# Designing a minibinder against an EthD domain-containing protein

The target, an EthD domain-containing protein from leotiomyceta: MSEACIKLSFFFNKLPDVSYEHFYKHYGHVHADLTVGTKAFGQFNIQRYTQHHATPEMREKLRSIGMSVLDWDACSTLWVKSWEDAERFFGSPEYSKLADDCKHFMDTSNGIPCMAG

The starting minibinder, 80 residues long: SPERLVKVPLDGKRLTYVLLAKNEERGTYRVRGALLVRVSPGEIVILPVAMPDRTYTSVEEAKADVERLARAQHPEYFLN

Structure prediction before any mutation:
């Protein structure tokens, strides 16, 4: 990663009726497979995508050593080369397909907080 | 023609995804997209693998070239 990129991070929780086991399995495997199948990386110049699985166990470990802990189950991070690439991606049918998959595991009832930088 | 997504495990931590299009008349393949996936506790990383505009004579040839390029383009993700 030698060029300047825009980093976009999205924070979310599992659906209330979904187990943590199902949530992380679906997020990590099924959703990742769909991301590959959309061809989004080549079409929108996506440089990197990461999933952070912030499990309840790890959050409790951080609390036990006195940390103030973000209470989110997951964070997705996407690196793009330009704001224009981000706009094209989030307005695309490829993104819409990924967003539709999120309904299976992600609680969007209170929005999805994000950071950009 | 239809595209086929192939998952190629490299080891317990890494795999490549190869999106193939077959030319039925010639019996050859082109790579429409390729990714490297690295899995670790608590994190999954997905990285693009830039592919040349090249025709392959077999699925196995294409898979091998994707792995070679993944290693060349993302060497930090192959450190143990």
């Amino acid at each position: 990663m030698s060029e300047a990129c825009i980093k976009l991070s999205f924070f979310f929780n599992k659906l209330p009726d979904v187990s943590y086991e199902h949530f992380y399995k679906h997020y990590g495997h099924v959703h990742a497979d769909l991301t590959v199948g959309t061809k989004a990386f080549g079409q929108f110049n996506i440089q990197r995508y990461t999933q952070h699985h912030a499990t309840p166990e790890m959050r409790e470990k951080l609390r036990s050593i006195g940390m103030s802990v973000l209470d989110w189950d997951a964070c997705s991070t996407l690196w793009v080369k330009s704001w224009e690439d981000a706009e094209r991606f989030f307005g695309s049918p490829e993104y819409s397909k990924l967003a539709d998959d999120c309904k299976h595991f992600m609680d969007t009832s209170n929005g999805i907080p994000c950071m950009a930088g | 023609s239809p595209e086929r997504l192939v998952k190629v495990p490299l080891d317990g931590k890494r795999l490549t995804y190869v999106l193939l299009a077959k030319n039925e008349e010639r019996g050859t393949y082109r790579v429409r997209g390729a990714l490297l996936v690295r899995v670790s506790p608590g994190e999954i990383v997905i990285l693009p693998v830039a592919m040349p505009d090249r025709t392959y004579t077999s699925v196995e040839e294409a898979k091998a070239d994707v792995e070679r390029l993944a290693r060349a383009q993302h060497p930090e993700y192959f450190l143990n």

The site combines a target strand, Gln47 to His53, with a mostly helical face that includes Gly28, Asp33, Val36 and Phe41. The binder's fourth strand pairs with the target strand through backbone hydrogen bonds, while side chains from its sheet meet the helical face.

All structures and changes in binding described here are computed, not measured. Each round mutates the template, meaning the best design so far.

## The binder's sheet and the loop before its fourth strand

Binder Leu36, in the third strand, has no steady target contact. Does Leu36Arg sacrifice binding strength?

No, predicted strength is about the same, and the template stays. The arginine hydrogen-bonds to the backbone of target Gly28 and rests against target Val36. Losses elsewhere, including binder Glu3's salt bridge to target Lys39, may offset these gains.

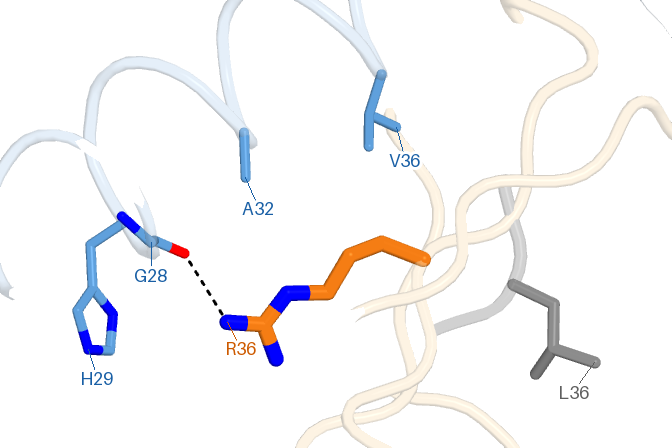
Leu36Arg near target Gly28 and Val36, with the old binder laid onto the new pose, the old side chain gray, the new one orange and target residues blue. Only one of the repeated predictions is pictured each time, with dashes for its possible hydrogen bonds; the text goes by what most predictions agree on, which may be fewer bonds.

Binder Leu5, in the first strand, touches target Val36; binder Ala34, in the third, has no steady contact; and binder Gly42, in a loop, shares a backbone hydrogen bond with target His53. Where does Leu5Met/Ala34Val/Gly42Asn stand relative to the template?

It is ahead in predicted binding and becomes the template. Val34 reaches target Val36 and Phe41, Asn42 adds a hydrogen bond to the backbone of target His53, and Met5 has no steady partner. Fuller hydrophobic packing and a better anchored loop could both help, but this round cannot separate them.

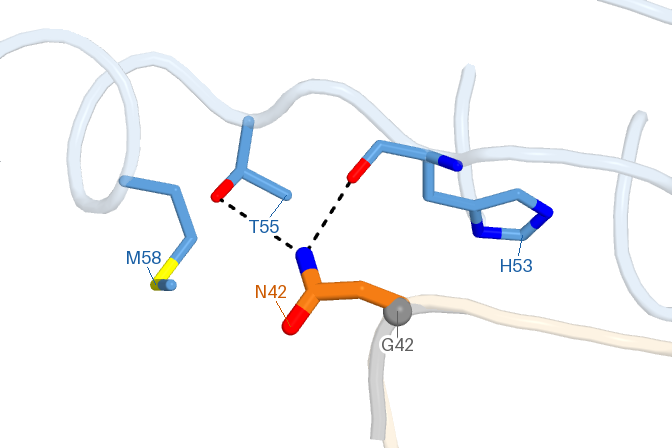
Gly42Asn beside target His53, Thr55 and Met58.

Binder Asn42 bonds to target His53, while target Arg48 lies against the binder's fourth-strand Leu47 and grazes its loop residue Tyr77. What consequence does Asn42Gln/Leu47Tyr/Tyr77Trp have for binding?

Predicted binding becomes far weaker, and the mutations are dropped. The binder cannot be placed reliably, so its new contacts are unknown. All three side chains grow, but crowding is only a guess.

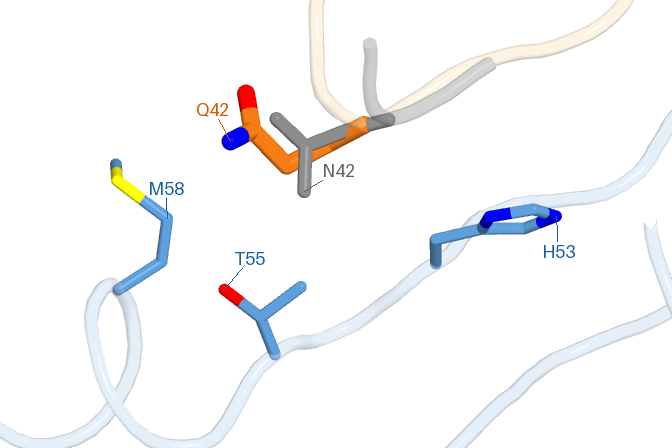
Asn42Gln with target His53, Thr55 and Met58.

In the present template, binder Leu36 lies against target Ala32 and Val36. Is Leu36Arg tolerated here without loss of affinity?

Yes, and predicted affinity even improves, making this the template. Arg36 again bonds to the backbone of target Gly28, while binder Arg38 gives up its bonds to target Gly28 and His29. Binder Met5 now settles onto target Asp33 and Val36. The same mutation is neutral in the starting design, so its value appears to depend on the surrounding residues.

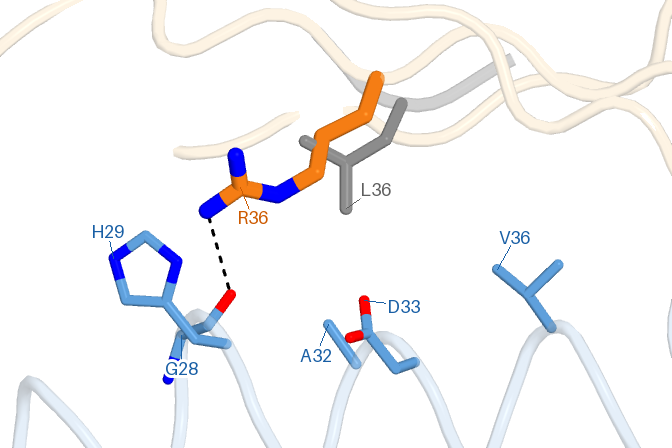
Leu36Arg among target Gly28, Ala32, Asp33 and Val36.

Binder Asn42 now hydrogen-bonds to target Thr55 as well as His53. Does Asn42Lys sacrifice binding strength?

Yes, modelled strength falls, so asparagine stays. Lysine keeps the backbone pairing and lies along target His53 and Thr55, but the side-chain hydrogen bonds disappear, and binder Val34 leaves target Phe41. A long, positively charged side chain may suit this spot poorly.

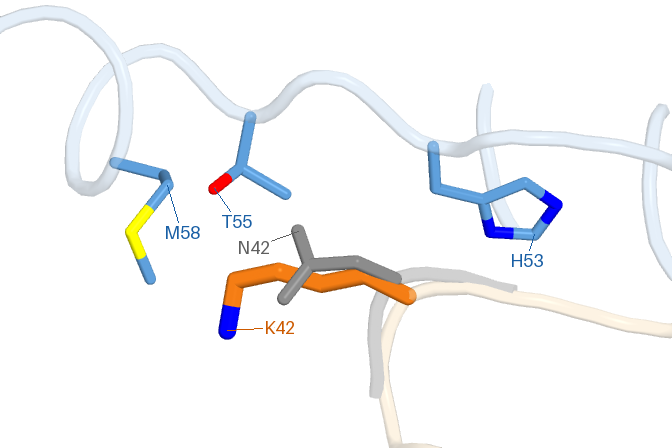
Asn42Lys next to target His53, Thr55 and Met58.

## Along the paired strands

Binder Ile46, in the fourth strand, pairs with the backbone of target Tyr49 and nestles against that residue and target Phe41. Where does Ile46Glu stand against the template?

It is far behind in predicted binding and is discarded. Glutamate retains those contacts and adds target Ala32, although binder Arg36 loses its bond to target Gly28. The likely cost is stripping water from a charged group to place it among hydrophobic side chains.

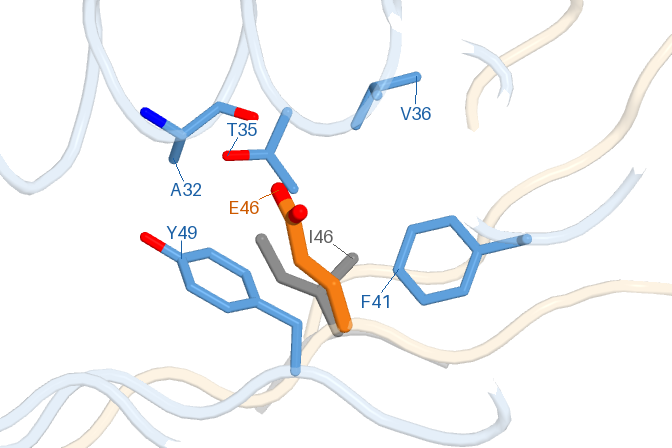
Ile46Glu amid target Ala32, Val36, Phe41 and Tyr49.

The binder's terminal Ser1 grazes target Lys39, its Asn42 bonds to target His53 and Thr55, and its fourth-strand Pro48 sits against target Phe41 and Gln47. What does Ser1Glu/Asn42Ser/Pro48Tyr do to binding?

Computed binding becomes much weaker, and the template stands. Tyr48 keeps proline's partners, reaches target Gly42 and adds a backbone bond to target Gln47. However, Ser42 retains only its backbone pairing, Glu1 has no steady contact, and binder Met5 disengages. The bulky ring may shift the sheet, though no mutation can be blamed individually.

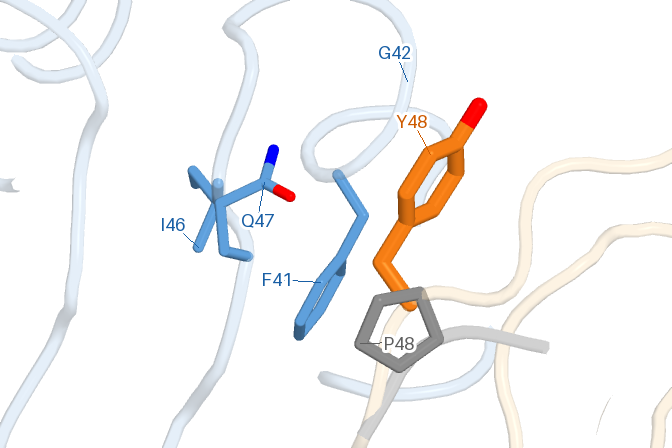
Pro48Tyr beside target Phe41, Gly42 and Gln47.

In the binder's loops, Glu3 touches target Lys39 and Tyr77 now hydrogen-bonds to target Arg48, while its Pro48 meets target Phe41 and Gln47. Is Glu3Leu/Pro48Val/Tyr77Val tolerated without loss of affinity?

No, a large loss is predicted, and the variant is set aside. Val48 keeps proline's partners, but Leu3 and Val77 make no lasting contact, and binder Met5 loses its packing. Removing polar contacts at the rim may contribute, though the three effects cannot be untangled.

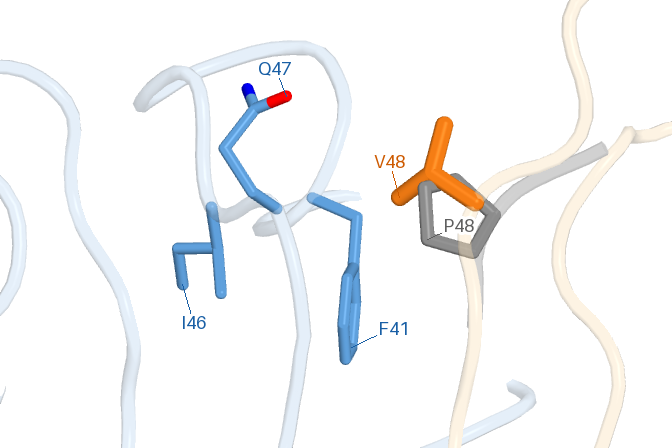
Pro48Val with target Phe41, Ile46 and Gln47.

Binder Ile44, in the fourth strand, fits against target Gly28 and His53 and pairs with the backbone of target Gln51. Does Ile44Asn sacrifice binding strength?

Yes, predicted strength drops sharply, so isoleucine remains. Asparagine keeps the pairing and adds hydrogen bonds to target Gln51 and the Gly28 backbone, but loses isoleucine's packing partners. Binder Met5 also lets go. The new bonds, which largely replace bonds to water, probably cannot repay the lost hydrophobic burial.

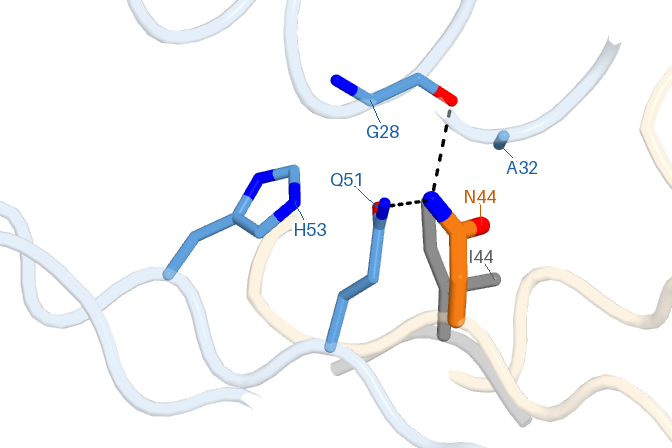
Ile44Asn among target Gly28, Gln51 and His53.

The side chain of binder Asn42 bonds to target Thr55 and the His53 backbone. Where does Asn42Glu stand relative to the template?

The two are roughly level in predicted binding, and the template is retained. Glutamate keeps only the backbone pairing with target His53, so asparagine's extra bonds appear dispensable. The contrast with lysine may reflect charge, though the contacts do not establish that.

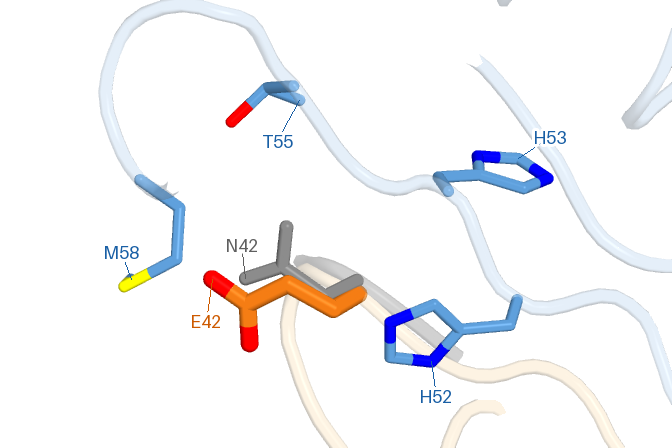
Asn42Glu near target His52, His53, Thr55 and Met58.

## The first two binder strands and the rim

Binder Lys7, in the first strand, forms a salt bridge with target Asp33, while the binder's loop residues Pro2 and Leu79 have no steady contact. What consequence does Pro2Glu/Lys7Ile/Leu79Asn have?

Binding is predicted to be far weaker, and none of the mutations is kept. None of the new residues engages the target. The lost salt bridge is the most visible explanation, although the loop mutations could act indirectly.

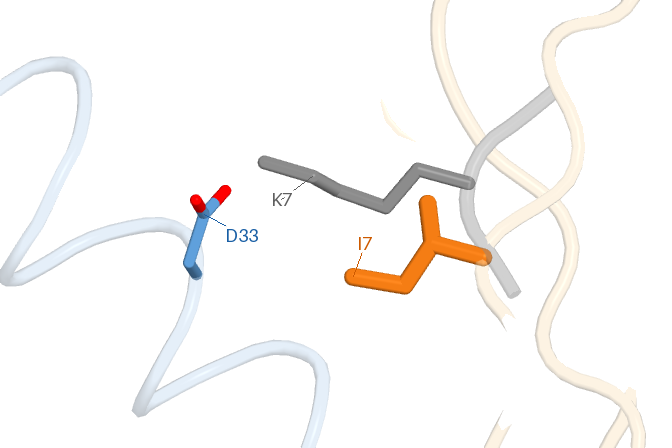
Lys7Ile with target Asp33.

Binder Pro41, in the loop before the fourth strand, only brushes target His53. Is Pro41Ile tolerated without loss of affinity?

No, much of the predicted affinity is lost, and proline stays. Isoleucine brushes the same residue, so local contacts do not explain the result. Proline restricts the backbone and may hold the loop in a shape that seats the sheet; without it, binder Met5 leaves target Asp33 and Val36.

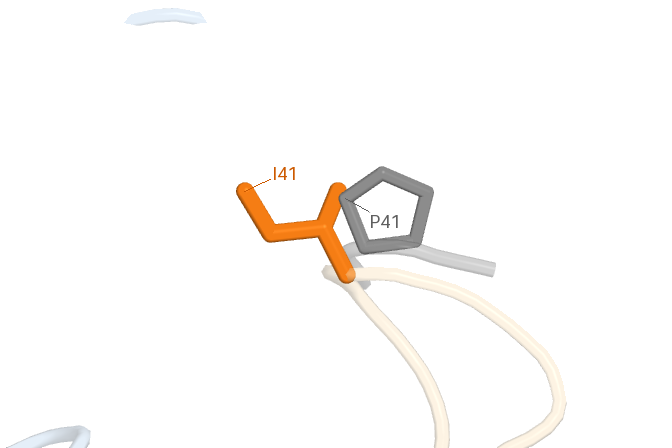
Pro41Ile, with no target residue near enough to be drawn.

Binder Leu19, in the second strand, touches target Val36. Binder Asn23, in that strand, and Ala64, in the binder's helix, have no steady contact. Does Leu19Ile/Asn23Asp/Ala64Glu sacrifice binding strength?

No, modelled strength is roughly preserved, and the template is unchanged. Ile19 only skims target Val36, and neither new acidic residue finds a target partner. These positions seem to allow some latitude, at least in this combination.

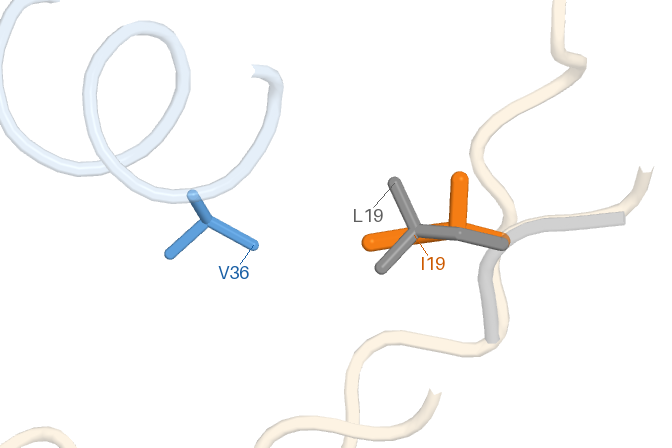
Leu19Ile beside target Val36.

Binder Met5 lies across target Asp33 and Val36. Where does Met5Leu, which restores the starting residue, stand against the template?

It falls far behind in predicted binding and is not kept. Leucine merely grazes target Gly37, and binder Lys7 and Tyr17 lose their packing against target Asp33. Methionine's longer, unbranched chain probably fits the helix in a way that equally greasy leucine cannot.

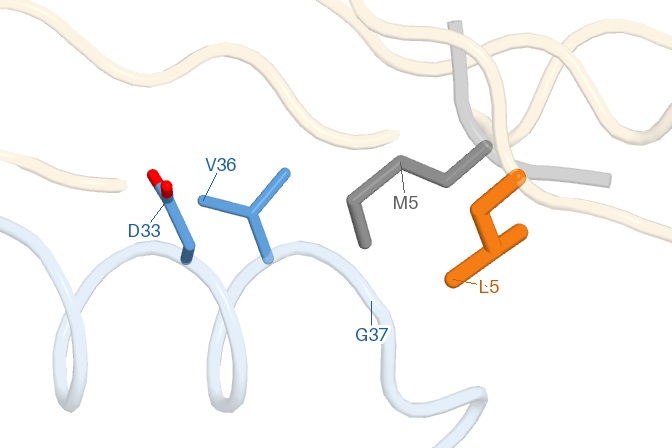
Met5Leu near target Asp33, Val36 and Gly37.

With binder Met5 still resting on target Asp33 and Val36, what does Met5Ser do to binding?

Computed binding becomes far weaker, so methionine is carried forward. Serine makes no steady contact, and binder Lys7 and Tyr17 again lose packing against target Asp33. Together with leucine, this suggests that the position needs both reach and nonpolar surface.

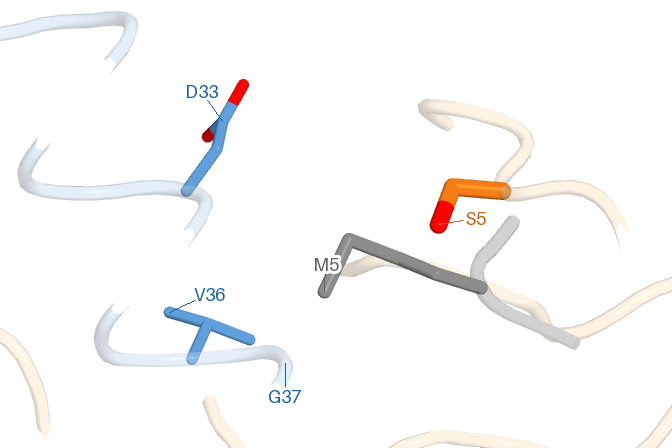
Met5Ser with target Asp33, Val36 and Gly37.

## Around target His53 and the neighbouring helix

Binder Arg38, in the third strand, skims target His29 and His53; binder Asn42 bonds to target His53 and Thr55; and binder Ile46 meets target Phe41 and Tyr49. Is Arg38Ser/Asn42Tyr/Ile46Met tolerated without loss of affinity?

Yes, predicted affinity is about unchanged, and the template stays. Ser38 has no steady contact, while Tyr42 lies against target Thr55 and Met58. Met46 keeps target Tyr49 and trades target Phe41 for Ala32 and Val36. Backbone pairing survives at both positions, and the new packing plausibly replaces what is lost.

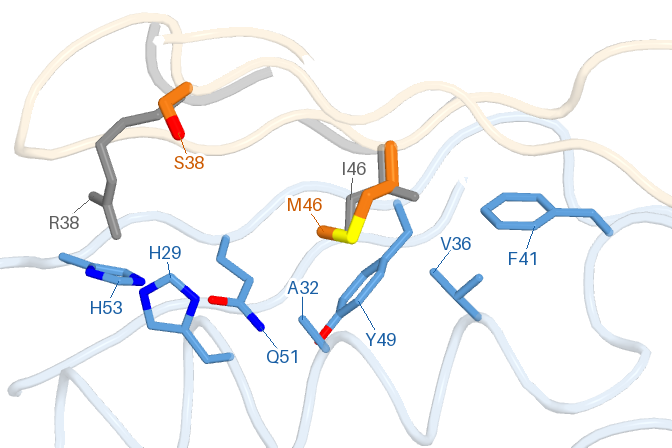
Ile46Met and Arg38Ser among target His29, Ala32, Val36, Phe41, Tyr49 and His53.

Binder Asn42 holds its hydrogen bonds to target His53 and Thr55. Does Asn42Gly, a return to the starting residue, sacrifice binding strength?

Yes, the predicted loss is large, and asparagine remains. Glycine keeps only the backbone pairing, and binder Met5 comes off the target helix. Since glutamate loses the same hydrogen bonds with little effect, glycine's flexibility is the likelier cause.

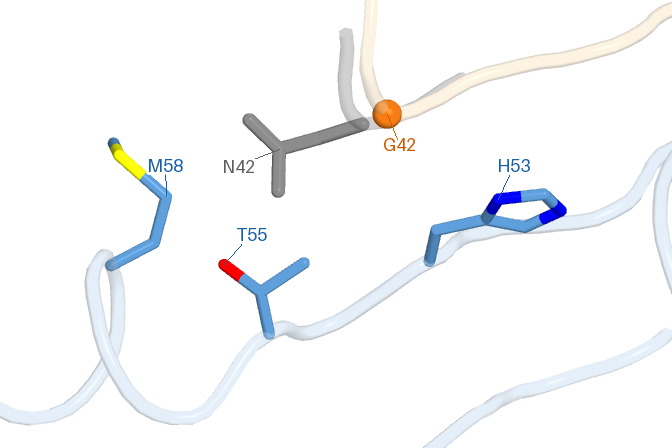
Asn42Gly beside target His53, Thr55 and Met58.

Binder Tyr17, in the second strand, hydrogen-bonds to target Asp33 and leans on it and target Val36. Binder Pro41 brushes target His53, and binder Ile44 fits against target Gly28 and His53. Where does Tyr17Phe/Pro41Val/Ile44Tyr stand relative to the template?

It is far behind in predicted binding and is dropped. Phe17, lacking the hydroxyl, has no steady contact, and Val41 just reaches target Met58. Tyr44 keeps the backbone pairing and target His53 but loses target Gly28. A missing hydrogen bond, a looser loop and an oversized ring could each contribute.

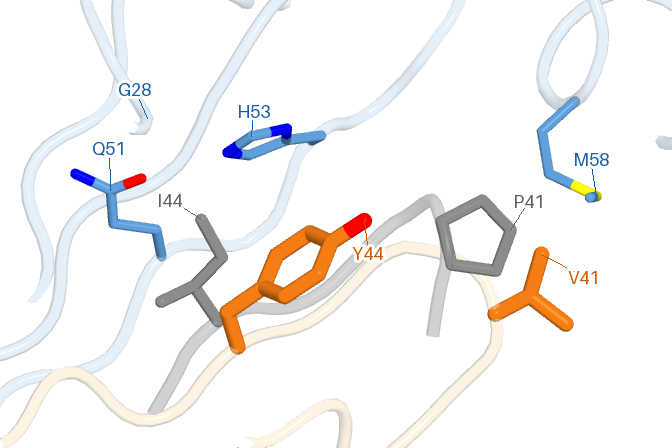
Ile44Tyr and Pro41Val near target Gly28, Gln51, His53 and Met58.

## The whole interface

The best design carries Leu5Met/Ala34Val/Leu36Arg/Gly42Asn. It is predicted to bind far better than the start, with a confidently modelled interface.

Its sequence is: SPERMVKVPLDGKRLTYVLLAKNEERGTYRVRGVLRVRVSPNEIVILPVAMPDRTYTSVEEAKADVERLARAQHPEYFLN

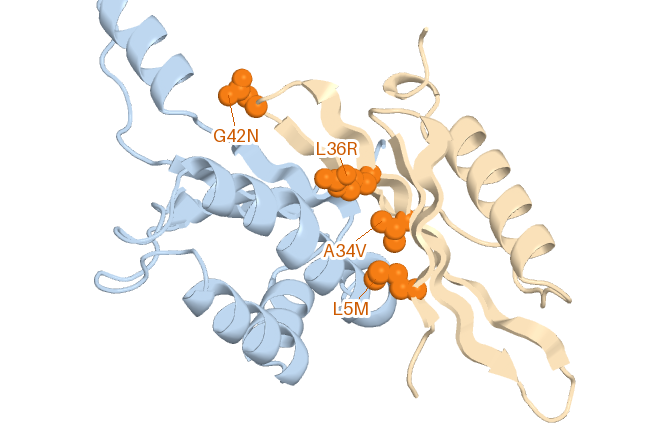
The final complex, with the target pale blue, the binder pale orange and side chains that differ from the start as orange spheres.

The predictions favor a binder strand that pairs with the backbone of target Tyr49 and Gln51 and carries hydrophobic side chains at binder positions 44 and 46. Isoleucine suits both, and methionine is accepted at 46 alongside other mutations. In the preceding binder loop, they favor proline at 41 and asparagine or glutamate at 42, opposite target His53. Tyrosine also serves at 42 in one combination, whereas lysine and especially glycine fare worse.

Against the target's helical face, the predictions favor methionine at binder position 5 and, in this setting, arginine at 36, reaching the backbone of target Gly28. Binder Val34 covers target Val36 and Phe41, and binder Lys7 and Tyr17 give target Asp33 a countercharge and a hydrogen bond. These three residues, like binder Leu47, Pro48 and Tyr77 near target Gln47 and Arg48, seem worth keeping, though none is tested alone.

The changes to avoid, by these predictions, are charged or polar side chains in the hydrophobic centre, a more flexible loop beside the paired strands, and shorter side chains at binder position 5.